Nanobody variants against a Flammeovirga PPM-type phosphatase domain

The target is a PPM-type phosphatase domain-containing protein from Flammeovirga: MEKIKIDIGGYTRPIAGEKKNGDAIFIHQQEDICFFAVIDGIGHGAPAFEISQKIKAFISQNFHTDISRLIQETHQHMLGSEGAALGIGTILHNTLYFGSLGNITCRVINDGNVTLLSTDGLLGVRGRTAKVSSRNLHDEDVILMYSDGVDSSFANEKFKNYHLFSSEILAKKIIKQWGSIFDDASLIAVKIRK

The starting binder is a 121-residue nanobody (VHH): QVQLVETGGGLVQPGGSLRLSCTASGFTFGDYIMHWVRQAPGKGLEWLSSINPSSSYISYADSVKGRFTISRDNAKNTLYLQMNSLQPDDTAVYFCARQDVVSNGGTLDYWGQGTQVTVSS

Modelled complex:
Amino acid sequence: MEKIKIDIGGYTRPIAGEKKNGDAIFIHQQEDICFFAVIDGIGHGAPAFEISQKIKAFISQNFHTDISRLIQETHQHMLGSEGAALGIGTILHNTLYFGSLGNITCRVINDGNVTLLSTDGLLGVRGRTAKVSSRNLHDEDVILMYSDGVDSSFANEKFKNYHLFSSEILAKKIIKQWGSIFDDASLIAVKIRK
Amino acid sequence: QVQLVETGGGLVQPGGSLRLSCTASGFTFGDYIMHWVRQAPGKGLEWLSSINPSSSYISYADSVKGRFTISRDNAKNTLYLQMNSLQPDDTAVYFCARQDVVSNGGTLDYWGQGTQVTVSS
Repeated sequence: MEKIKIDIGGYTRPIAGEKKNGDAIFIHQQEDICFFAVIDGIGHGAPAFEISQKIKAFISQNFHTDISRLIQETHQHMLGSEGAALGIGTILHNTLYFGSLGNITCRVINDGNVTLLSTDGLLGVRGRTAKVSSRNLHDEDVILMYSDGVDSSFANEKFKNYHLFSSEILAKKIIKQWGSIFDDASLIAVKIRK
Repeated sequence: QVQLVETGGGLVQPGGSLRLSCTASGFTFGDYIMHWVRQAPGKGLEWLSSINPSSSYISYADSVKGRFTISRDNAKNTLYLQMNSLQPDDTAVYFCARQDVVSNGGTLDYWGQGTQVTVSS
């Protein structure tokens, strides 16, 4: 019987010069589910922080496995705000599910590099039905989900030592090297072993 | 200050039932994911179950699925564990624990002192 082993970790930090982070991440892992989210409140500093923390609280309190419906519920909760981008991933059994509203990127890296479909919009402002992509997971897959403060060029094969680090350390290293000092930056890394 | 207090433990015969309660104070209970964890004599911690604030997602360890039921009453700041079909292997100290919502790792930041459950003929 093929049992999947999941190492998940994340890192987030504010734009240079700010103490309040306009980004947020949420991770919940149990035997039956790995649930993770990246939140990018519009702007930076205290106003973006208030938006991202309100979204994080809502998700932690109300999450379930229907990603599209949860994004819609979160959008309704945040109506009237300046807005945010939201990406949600779940791993159920052997399948990754991803949905987003706004500019959150999710990639799966192994021998190649696959970017999962995201949905254009702005949570709390311009809602759309988020399309949910799915993908069966393979041994040594690395899933990266990140805000636009992270330069995607890292994923174009320049960082080859994914296997050497825990997911939390990997997230920190990617943000240290490819995170923009001119933006909040967040990344969740998920490493799969079968 | 954050405080979690478990009650309802005791001695029970195999096949019996117990209901544990965990009363929370010093924080907004209804904002937090809560967990039950146990520790058998001489053993490590074993996670049993979790429930989010709205009860929209509930998880169980395979070892207790079908026998144990987690629930919460946010108006009473109380977490529950209904334990049915108890066996000697369920003998342990049972803890409730709060999941940290501030850190990004989802660690269990506050624990009760635990309540003893003993299943014995």

The site centers on a strand and loop from target Ile25 to Ile33, and a helix and loop from target Lys56 to Thr65. The starting nanobody sets CDR2 against target Gln61 to Phe63, with further contacts from CDR1, CDR3 and the framework. Numbering is sequential along each chain and follows no antibody scheme. All structures and binding changes here are computed, not measured. Each design is built on and compared with the best so far, called the reference.

The first design changes valine 101 to isoleucine and glycine 106 to serine, both in CDR3. The Val101 backbone hydrogen bonds to target Lys56, and Gly106 grazes target Ile27. Predicted engagement of the target intensifies, and this becomes the reference. Ile101 keeps the backbone bond, while Ser106 lightly brushes target Ile27 and Gln29. These small differences don't explain the gain, and neither mutation can be credited alone.

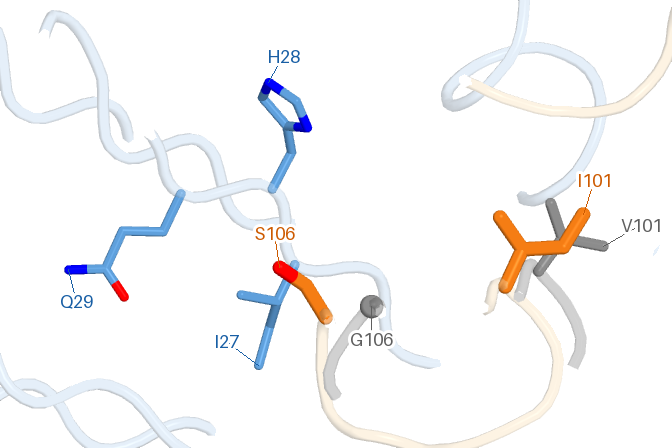
Valine 101 to isoleucine and glycine 106 to serine, with old side chains gray, new ones orange, and target Ile27, His28 and Gln29 blue. Only one of the repeated predictions is pictured each time, with dashes for its possible hydrogen bonds; the discussion ignores those that don't recur across predictions.

Next is serine 54 to glycine in CDR2. Ser54 hydrogen bonds to the backbone of target Gln61, and both bonds to and rests against target Asn62. This variant is one to drop, with far worse predicted binding. Gly54 retains only the backbone-to-backbone bond with Gln61, which suggests that the serine hydroxyl does real work at the end of the target helix. Glycine may also loosen the loop.

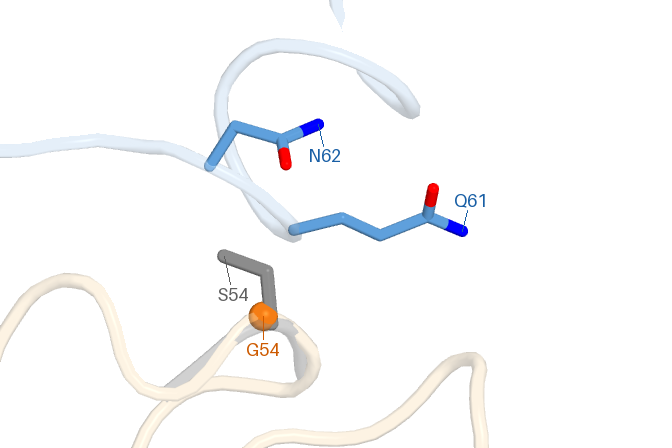
Serine 54 to glycine, beside target Gln61 and Asn62.

In CDR1, a design changes isoleucine 33 to tyrosine. The binder's Ile33 nestles against the rings of target Phe26, His28 and Phe63. In the model, the mutation appears to impair binding severely, so isoleucine stays. The variant has no reliable placement from which to read contacts. A long, rigid tyrosine probably crowds a space that suits a compact hydrophobic side chain.

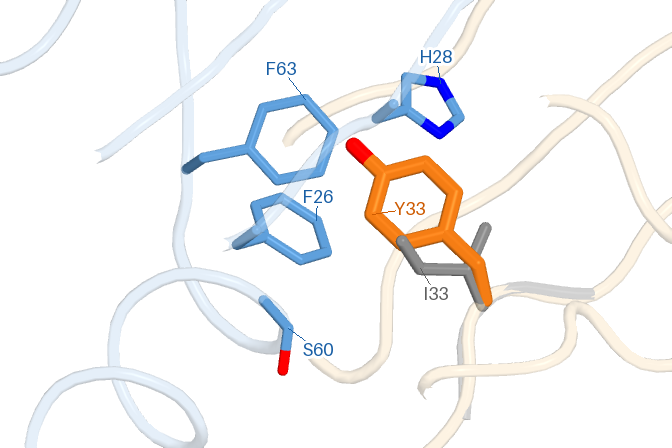
Isoleucine 33 to tyrosine, overlaid on the reference pose with target Phe26, His28, Ser60 and Phe63.

Another design pairs serine 50 to phenylalanine in CDR2 with valine 102 to isoleucine in CDR3. Ser50 just reaches target His28 and Gln30, and Val102 skims target Lys56. Following these mutations, the binder is expected to bind far less tightly, and neither is kept. Phe50 presses against target His28, Gln30, Ile33 and Phe63, while Ile102 makes no lasting contact. Meanwhile, binder Trp47 loses its hydrogen bond to target Gln30, and binder Tyr57 its packing against target Asp32. The new ring may be gaining contacts at its neighbors' expense, though its effect isn't isolated.

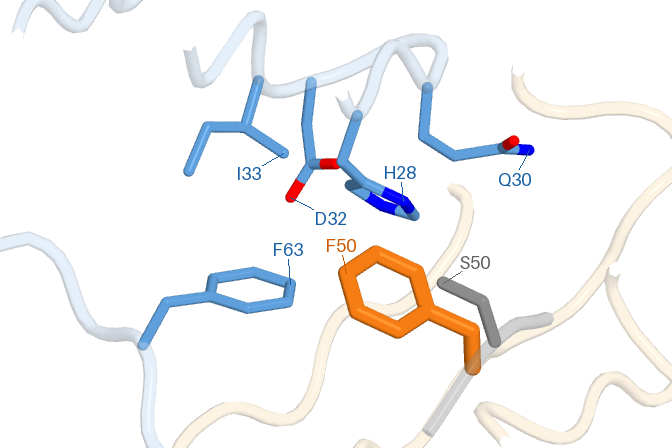
Serine 50 to phenylalanine, with target His28, Gln30, Asp32, Ile33 and Phe63.

Histidine 35 to leucine in CDR1 comes together with glutamine 99 to isoleucine in CDR3. His35 lightly touches target His28 and Gln30, and Gln99 hydrogen bonds to that same histidine. Computed engagement wanes sharply, so the reference stands. No dependable bound arrangement emerges. Neither new side chain can hydrogen bond, so a plausible cost is leaving polar target groups covered but without partners.

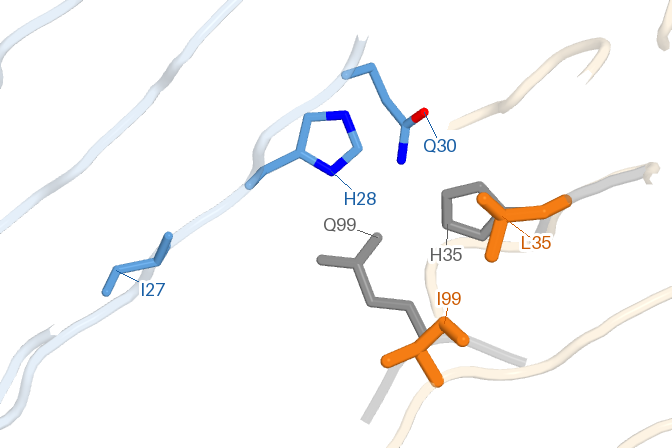
Glutamine 99 to isoleucine and histidine 35 to leucine, overlaid on the reference pose with target Ile27, His28 and Gln30.

Back in CDR2, serine 54 to asparagine replaces the hydroxyl beside target Gln61 and Asn62 with an amide. The variant is predicted to bind much worse and is dropped. Its position on the target is uncertain. Read alongside the glycine result, this suggests that the spot needs both hydrogen bonding and serine's short reach.

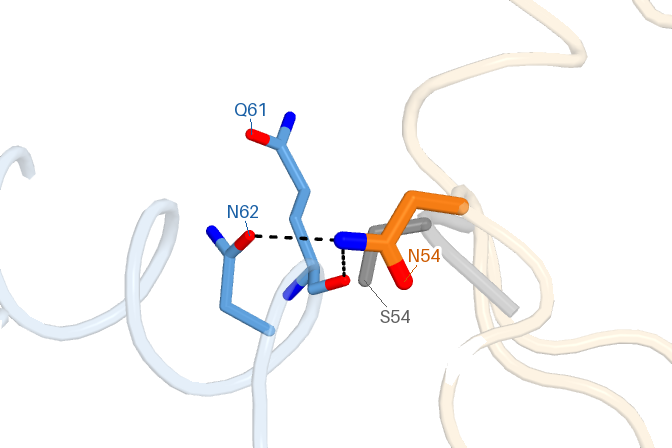
Serine 54 to asparagine, beside target Gln61 and Asn62.

The next design changes tyrosine 57 to phenylalanine and serine 59 to arginine, both in CDR2. Tyr57 hydrogen bonds to target Asp32 and lies across target Asp32, Ile33, Phe63, His64 and Thr65. Ser59 has only glancing contact with target Gln30 and Asp32. The pair appears to impair modelled binding greatly and is set aside. There is no trustworthy complex to inspect. Losing the tyrosine hydroxyl, adding arginine's bulk, or both could be responsible, even with an acidic partner nearby for the arginine.

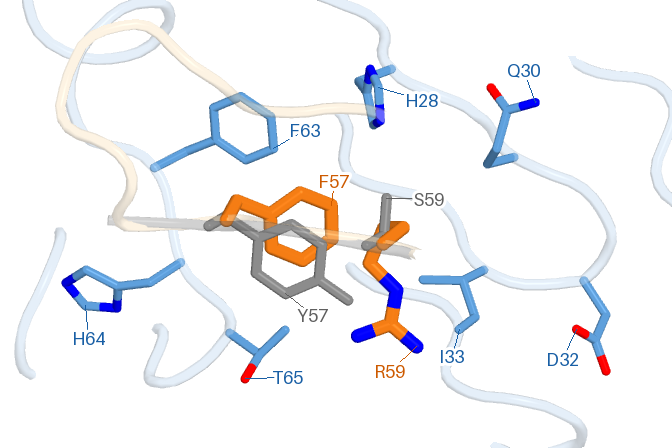
Tyrosine 57 to phenylalanine and serine 59 to arginine, with target His28, Gln30, Asp32, Ile33, Phe63, His64 and Thr65.

Tyrosine 57 to lysine, on its own, puts a positive charge where the ring meets target Asp32, Ile33 and the Phe63 loop. Following this mutation, the binder is predicted to hold the target far less tightly, so tyrosine remains. The model can't settle on a binding mode. Lysine could in principle pair with the aspartate, but a flexible chain is probably a poor substitute for a broad, flat packing surface.

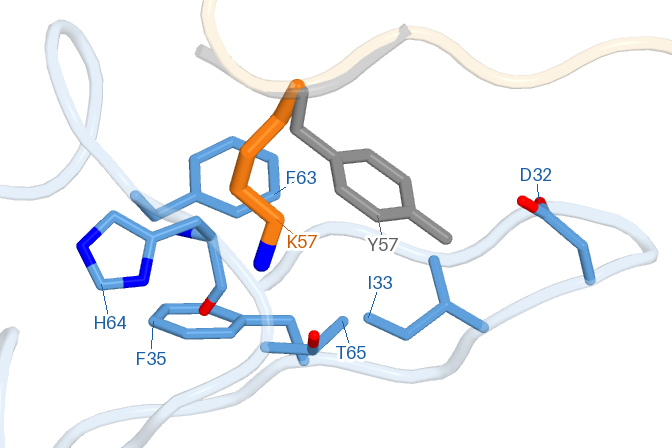
Tyrosine 57 to lysine, overlaid on the reference pose with target Asp32, Ile33, Phe35, Phe63, His64 and Thr65.

Isoleucine 33 to tyrosine now appears with serine 59 to histidine. Binder Ile33 sits against target Phe26, His28 and Phe63, and Ser59 at the edge of target Gln30 and Asp32. Predicted engagement falls steeply, and the reference is unchanged. The bound geometry is unresolved. Tyr33 alone already produces a large computed loss, so all this says about His59 is that it offers no rescue.

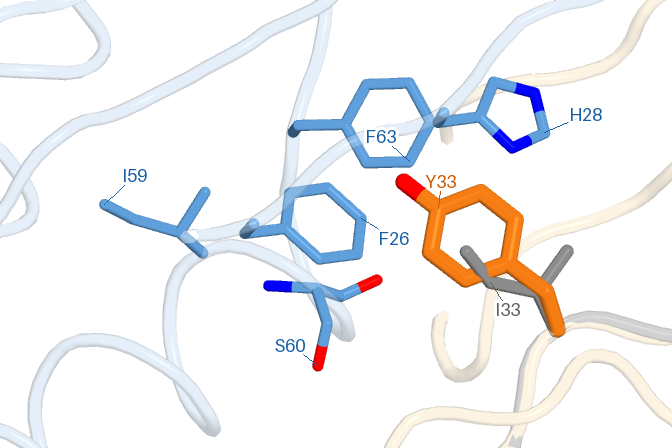
Isoleucine 33 to tyrosine, overlaid on the reference pose with target Phe26, His28, Ile59, Ser60 and Phe63.

Asparagine 52 to glutamine lengthens a CDR2 side chain by one carbon. Asn52 leans on target Gln61 and Phe63 and hydrogen bonds to the Phe63 backbone. This one is a drop, computed to bind far worse. It yields no convincing complex. A backbone partner has little freedom to move, so the longer amide may simply overshoot it.

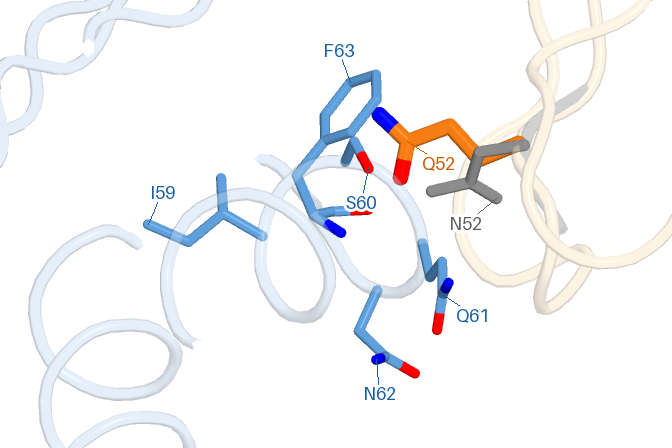
Asparagine 52 to glutamine, overlaid on the reference pose with target Ile59 through Phe63.

A further design combines tyrosine 57 to isoleucine with asparagine 104 to histidine in CDR3. Tyr57 spans target Asp32, Ile33 and Phe63 through Thr65, while Asn104 rests on target Ile25. Together they appear to weaken predicted binding greatly, and neither carries forward. The new contacts can't be assigned reliably. Isoleucine is hydrophobic but lacks tyrosine's reach and hydroxyl, a plausible cause, although His104 may contribute.

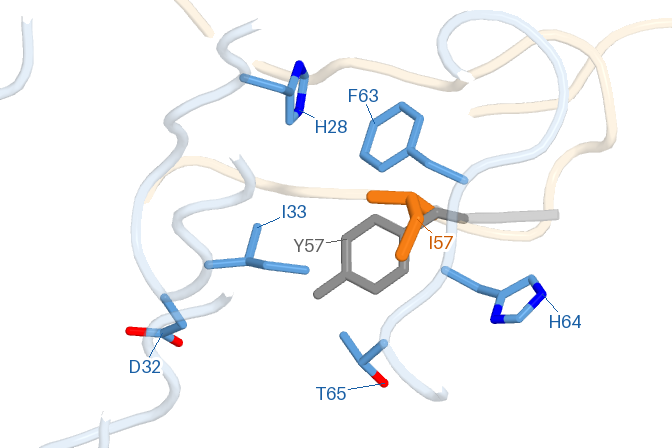
Tyrosine 57 to isoleucine, with target His28, Asp32, Ile33, Phe63, His64 and Thr65.

Tyrosine 57 to asparagine places a small amide where the ring lies over target Ile33 and Phe63 and bonds to target Asp32. With this change, the binder is expected to bind much less tightly, and the reference holds. No clear docking arrangement is found. Asparagine is probably too short to bridge both target segments, consistent with the other substitutions here, each of which gives up the ring, the hydroxyl or both.

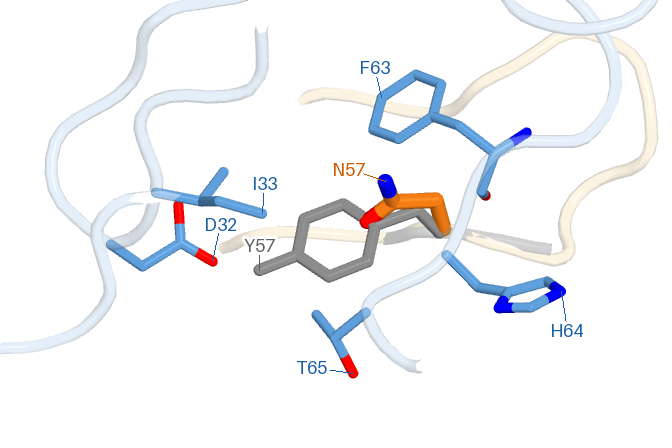
Tyrosine 57 to asparagine, overlaid on the reference pose with target Asp32, Ile33, Phe63, His64 and Thr65.

In CDR3, the next mutation is glycine 105 to arginine. Gly105 has no consistent contact with the target. Predicted engagement intensifies greatly, and this design becomes the reference, carrying Ile101 and Ser106 with it. Arg105 forms a salt bridge with Glu168 on a target helix. Its neighbors gain too: binder Asn104 now hydrogen bonds to target Lys56, and binder Ser106 settles against target His28 and Gln29. The long, positive side chain likely anchors the loop to the glutamate and seats it more closely, without sacrificing an existing contact at this position.

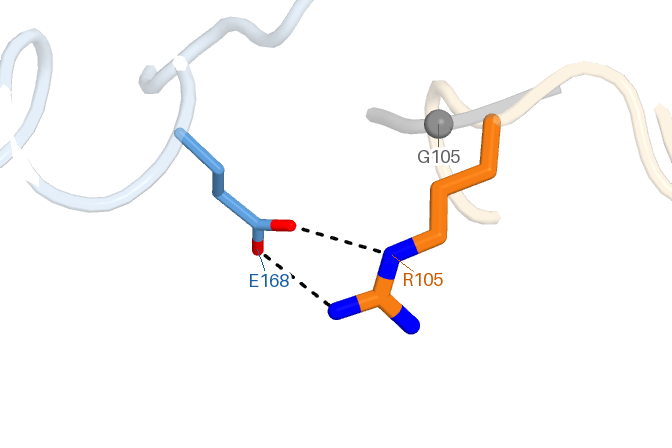
Glycine 105 to arginine, with target Glu168.

On that reference, a design changes asparagine 52 to phenylalanine and asparagine 104 to tryptophan. Asn52 touches target Phe63 and bonds to its backbone, while Asn104 touches target Ile25 and bonds to target Lys56. The variant is dropped, as its modelled binding is far worse. Its placement is too uncertain to interpret. Both mutations trade a small hydrogen-bonding amide for a bulky ring, and either could account for the loss.

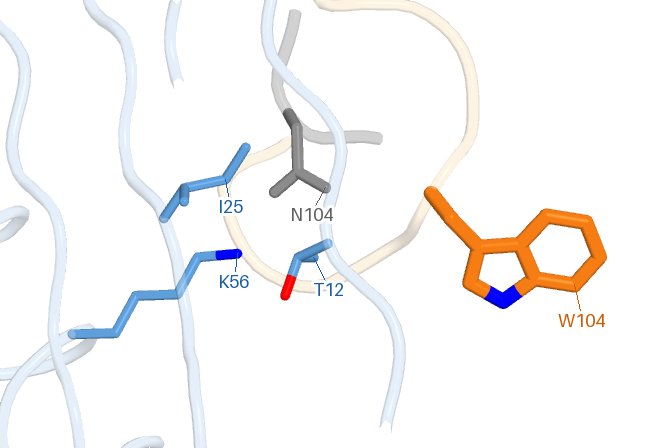
Asparagine 104 to tryptophan, with target Thr12, Ile25 and Lys56.

Asparagine 52 to glutamine is then tried with Arg105 present, again altering the residue that bonds to the backbone of target Phe63. It appears to impair computed binding severely, so asparagine stays. Once more there is no well-defined complex. The added CDR3 contacts apparently can't compensate for a mismatch in CDR2.

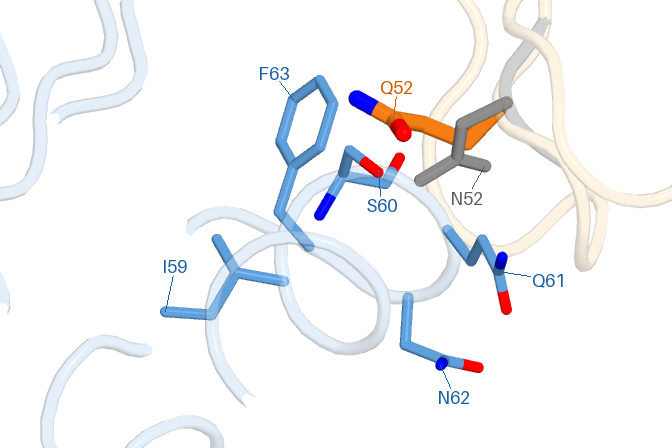
Asparagine 52 to glutamine, overlaid on the reference pose with target Ile59, Ser60, Gln61, Asn62 and Phe63.

One position along is proline 53 to leucine. Pro53 sits against target Gln61. Following this mutation, the binder is predicted to bind far less tightly, and proline is retained. The model gives no firm orientation for the variant. Proline's constrained backbone may shape the turn that presents binder Asn52 and Ser54, and leucine may also be too large here.

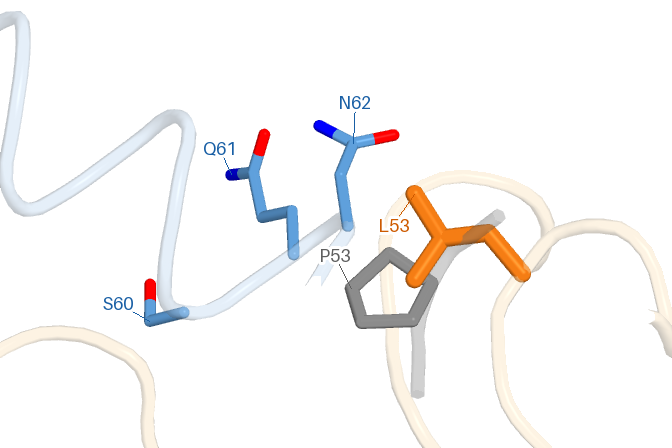
Proline 53 to leucine, beside target Ser60, Gln61 and Asn62.

Isoleucine 33 to valine is paired with asparagine 52 to tyrosine. In this reference, binder Ile33 contacts target His28 and Phe63, and Asn52 bonds to the backbone of that phenylalanine. Modelled engagement wanes drastically, and both mutations are discarded. No credible bound structure is available. The loss fits the other replacements of Asn52, but the shorter valine could also leave a packing gap.

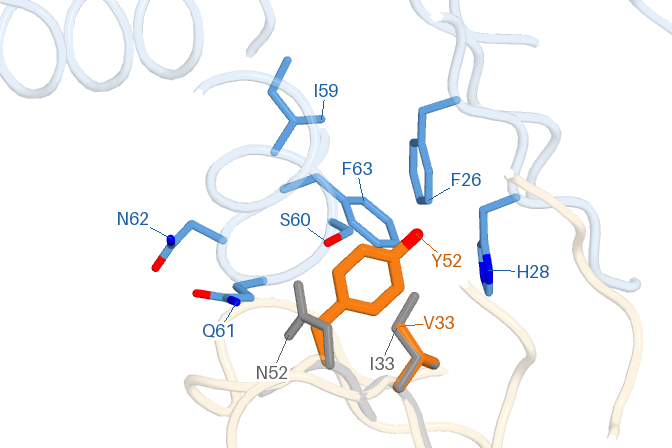
Asparagine 52 to tyrosine and isoleucine 33 to valine, overlaid on the reference pose with target Phe26, His28 and Ile59 through Phe63.

The best design overall carries valine 101 to isoleucine, glycine 105 to arginine and glycine 106 to serine. It is predicted to bind far better than the start, and its interface is modelled with confidence.

Its sequence is: QVQLVETGGGLVQPGGSLRLSCTASGFTFGDYIMHWVRQAPGKGLEWLSSINPSSSYISYADSVKGRFTISRDNAKNTLYLQMNSLQPDDTAVYFCARQDIVSNRSTLDYWGQGTQVTVSS

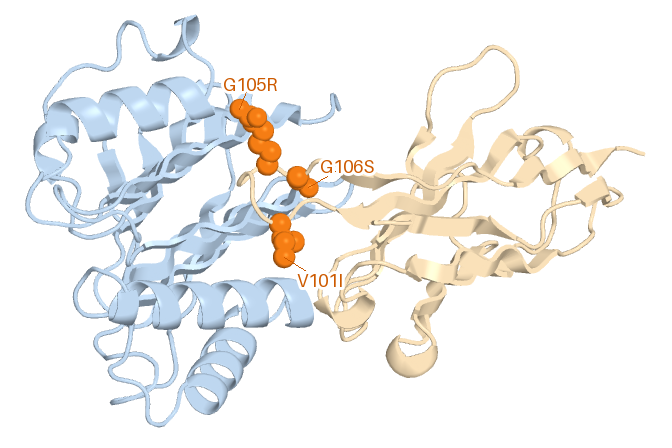
The whole final complex, with the target pale blue, the binder pale orange, and side chains that differ from the start as orange spheres.

For this target, the predictions favor a compact, polar CDR2 turn matched to the backbone of target Gln61 through Phe63. That means Asn52, Pro53 and Ser54 on the binder, with Ser56 adding hydrogen bonds, though it is never varied. Binder position 57 does best as tyrosine, whose ring covers target Ile33 and Phe63 through Thr65 while it bonds to target Asp32. Binder position 33 suits a medium-sized aliphatic residue against target His28 and Phe63. Nearby, the favored binder residues are small or polar: His35, Ser50, Ser59 and Gln99, all tested only in paired mutations. Binder Asp31 and Trp47 add contacts with target Gln61 and Gln30, respectively.

In CDR3, the predictions favor a long, positive side chain at binder position 105 to reach target Glu168. It is flanked by Asn104, which meets target Ile25 and Lys56, and Ser106, which meets target His28 and Gln29. They argue against adding aromatic bulk at binder positions 33, 50 or 52, most clearly at 33. They also disfavor resizing the short hydrogen-bonding residues of CDR2, replacing its proline or Tyr57, and making binder positions 35 and 99 hydrophobic together.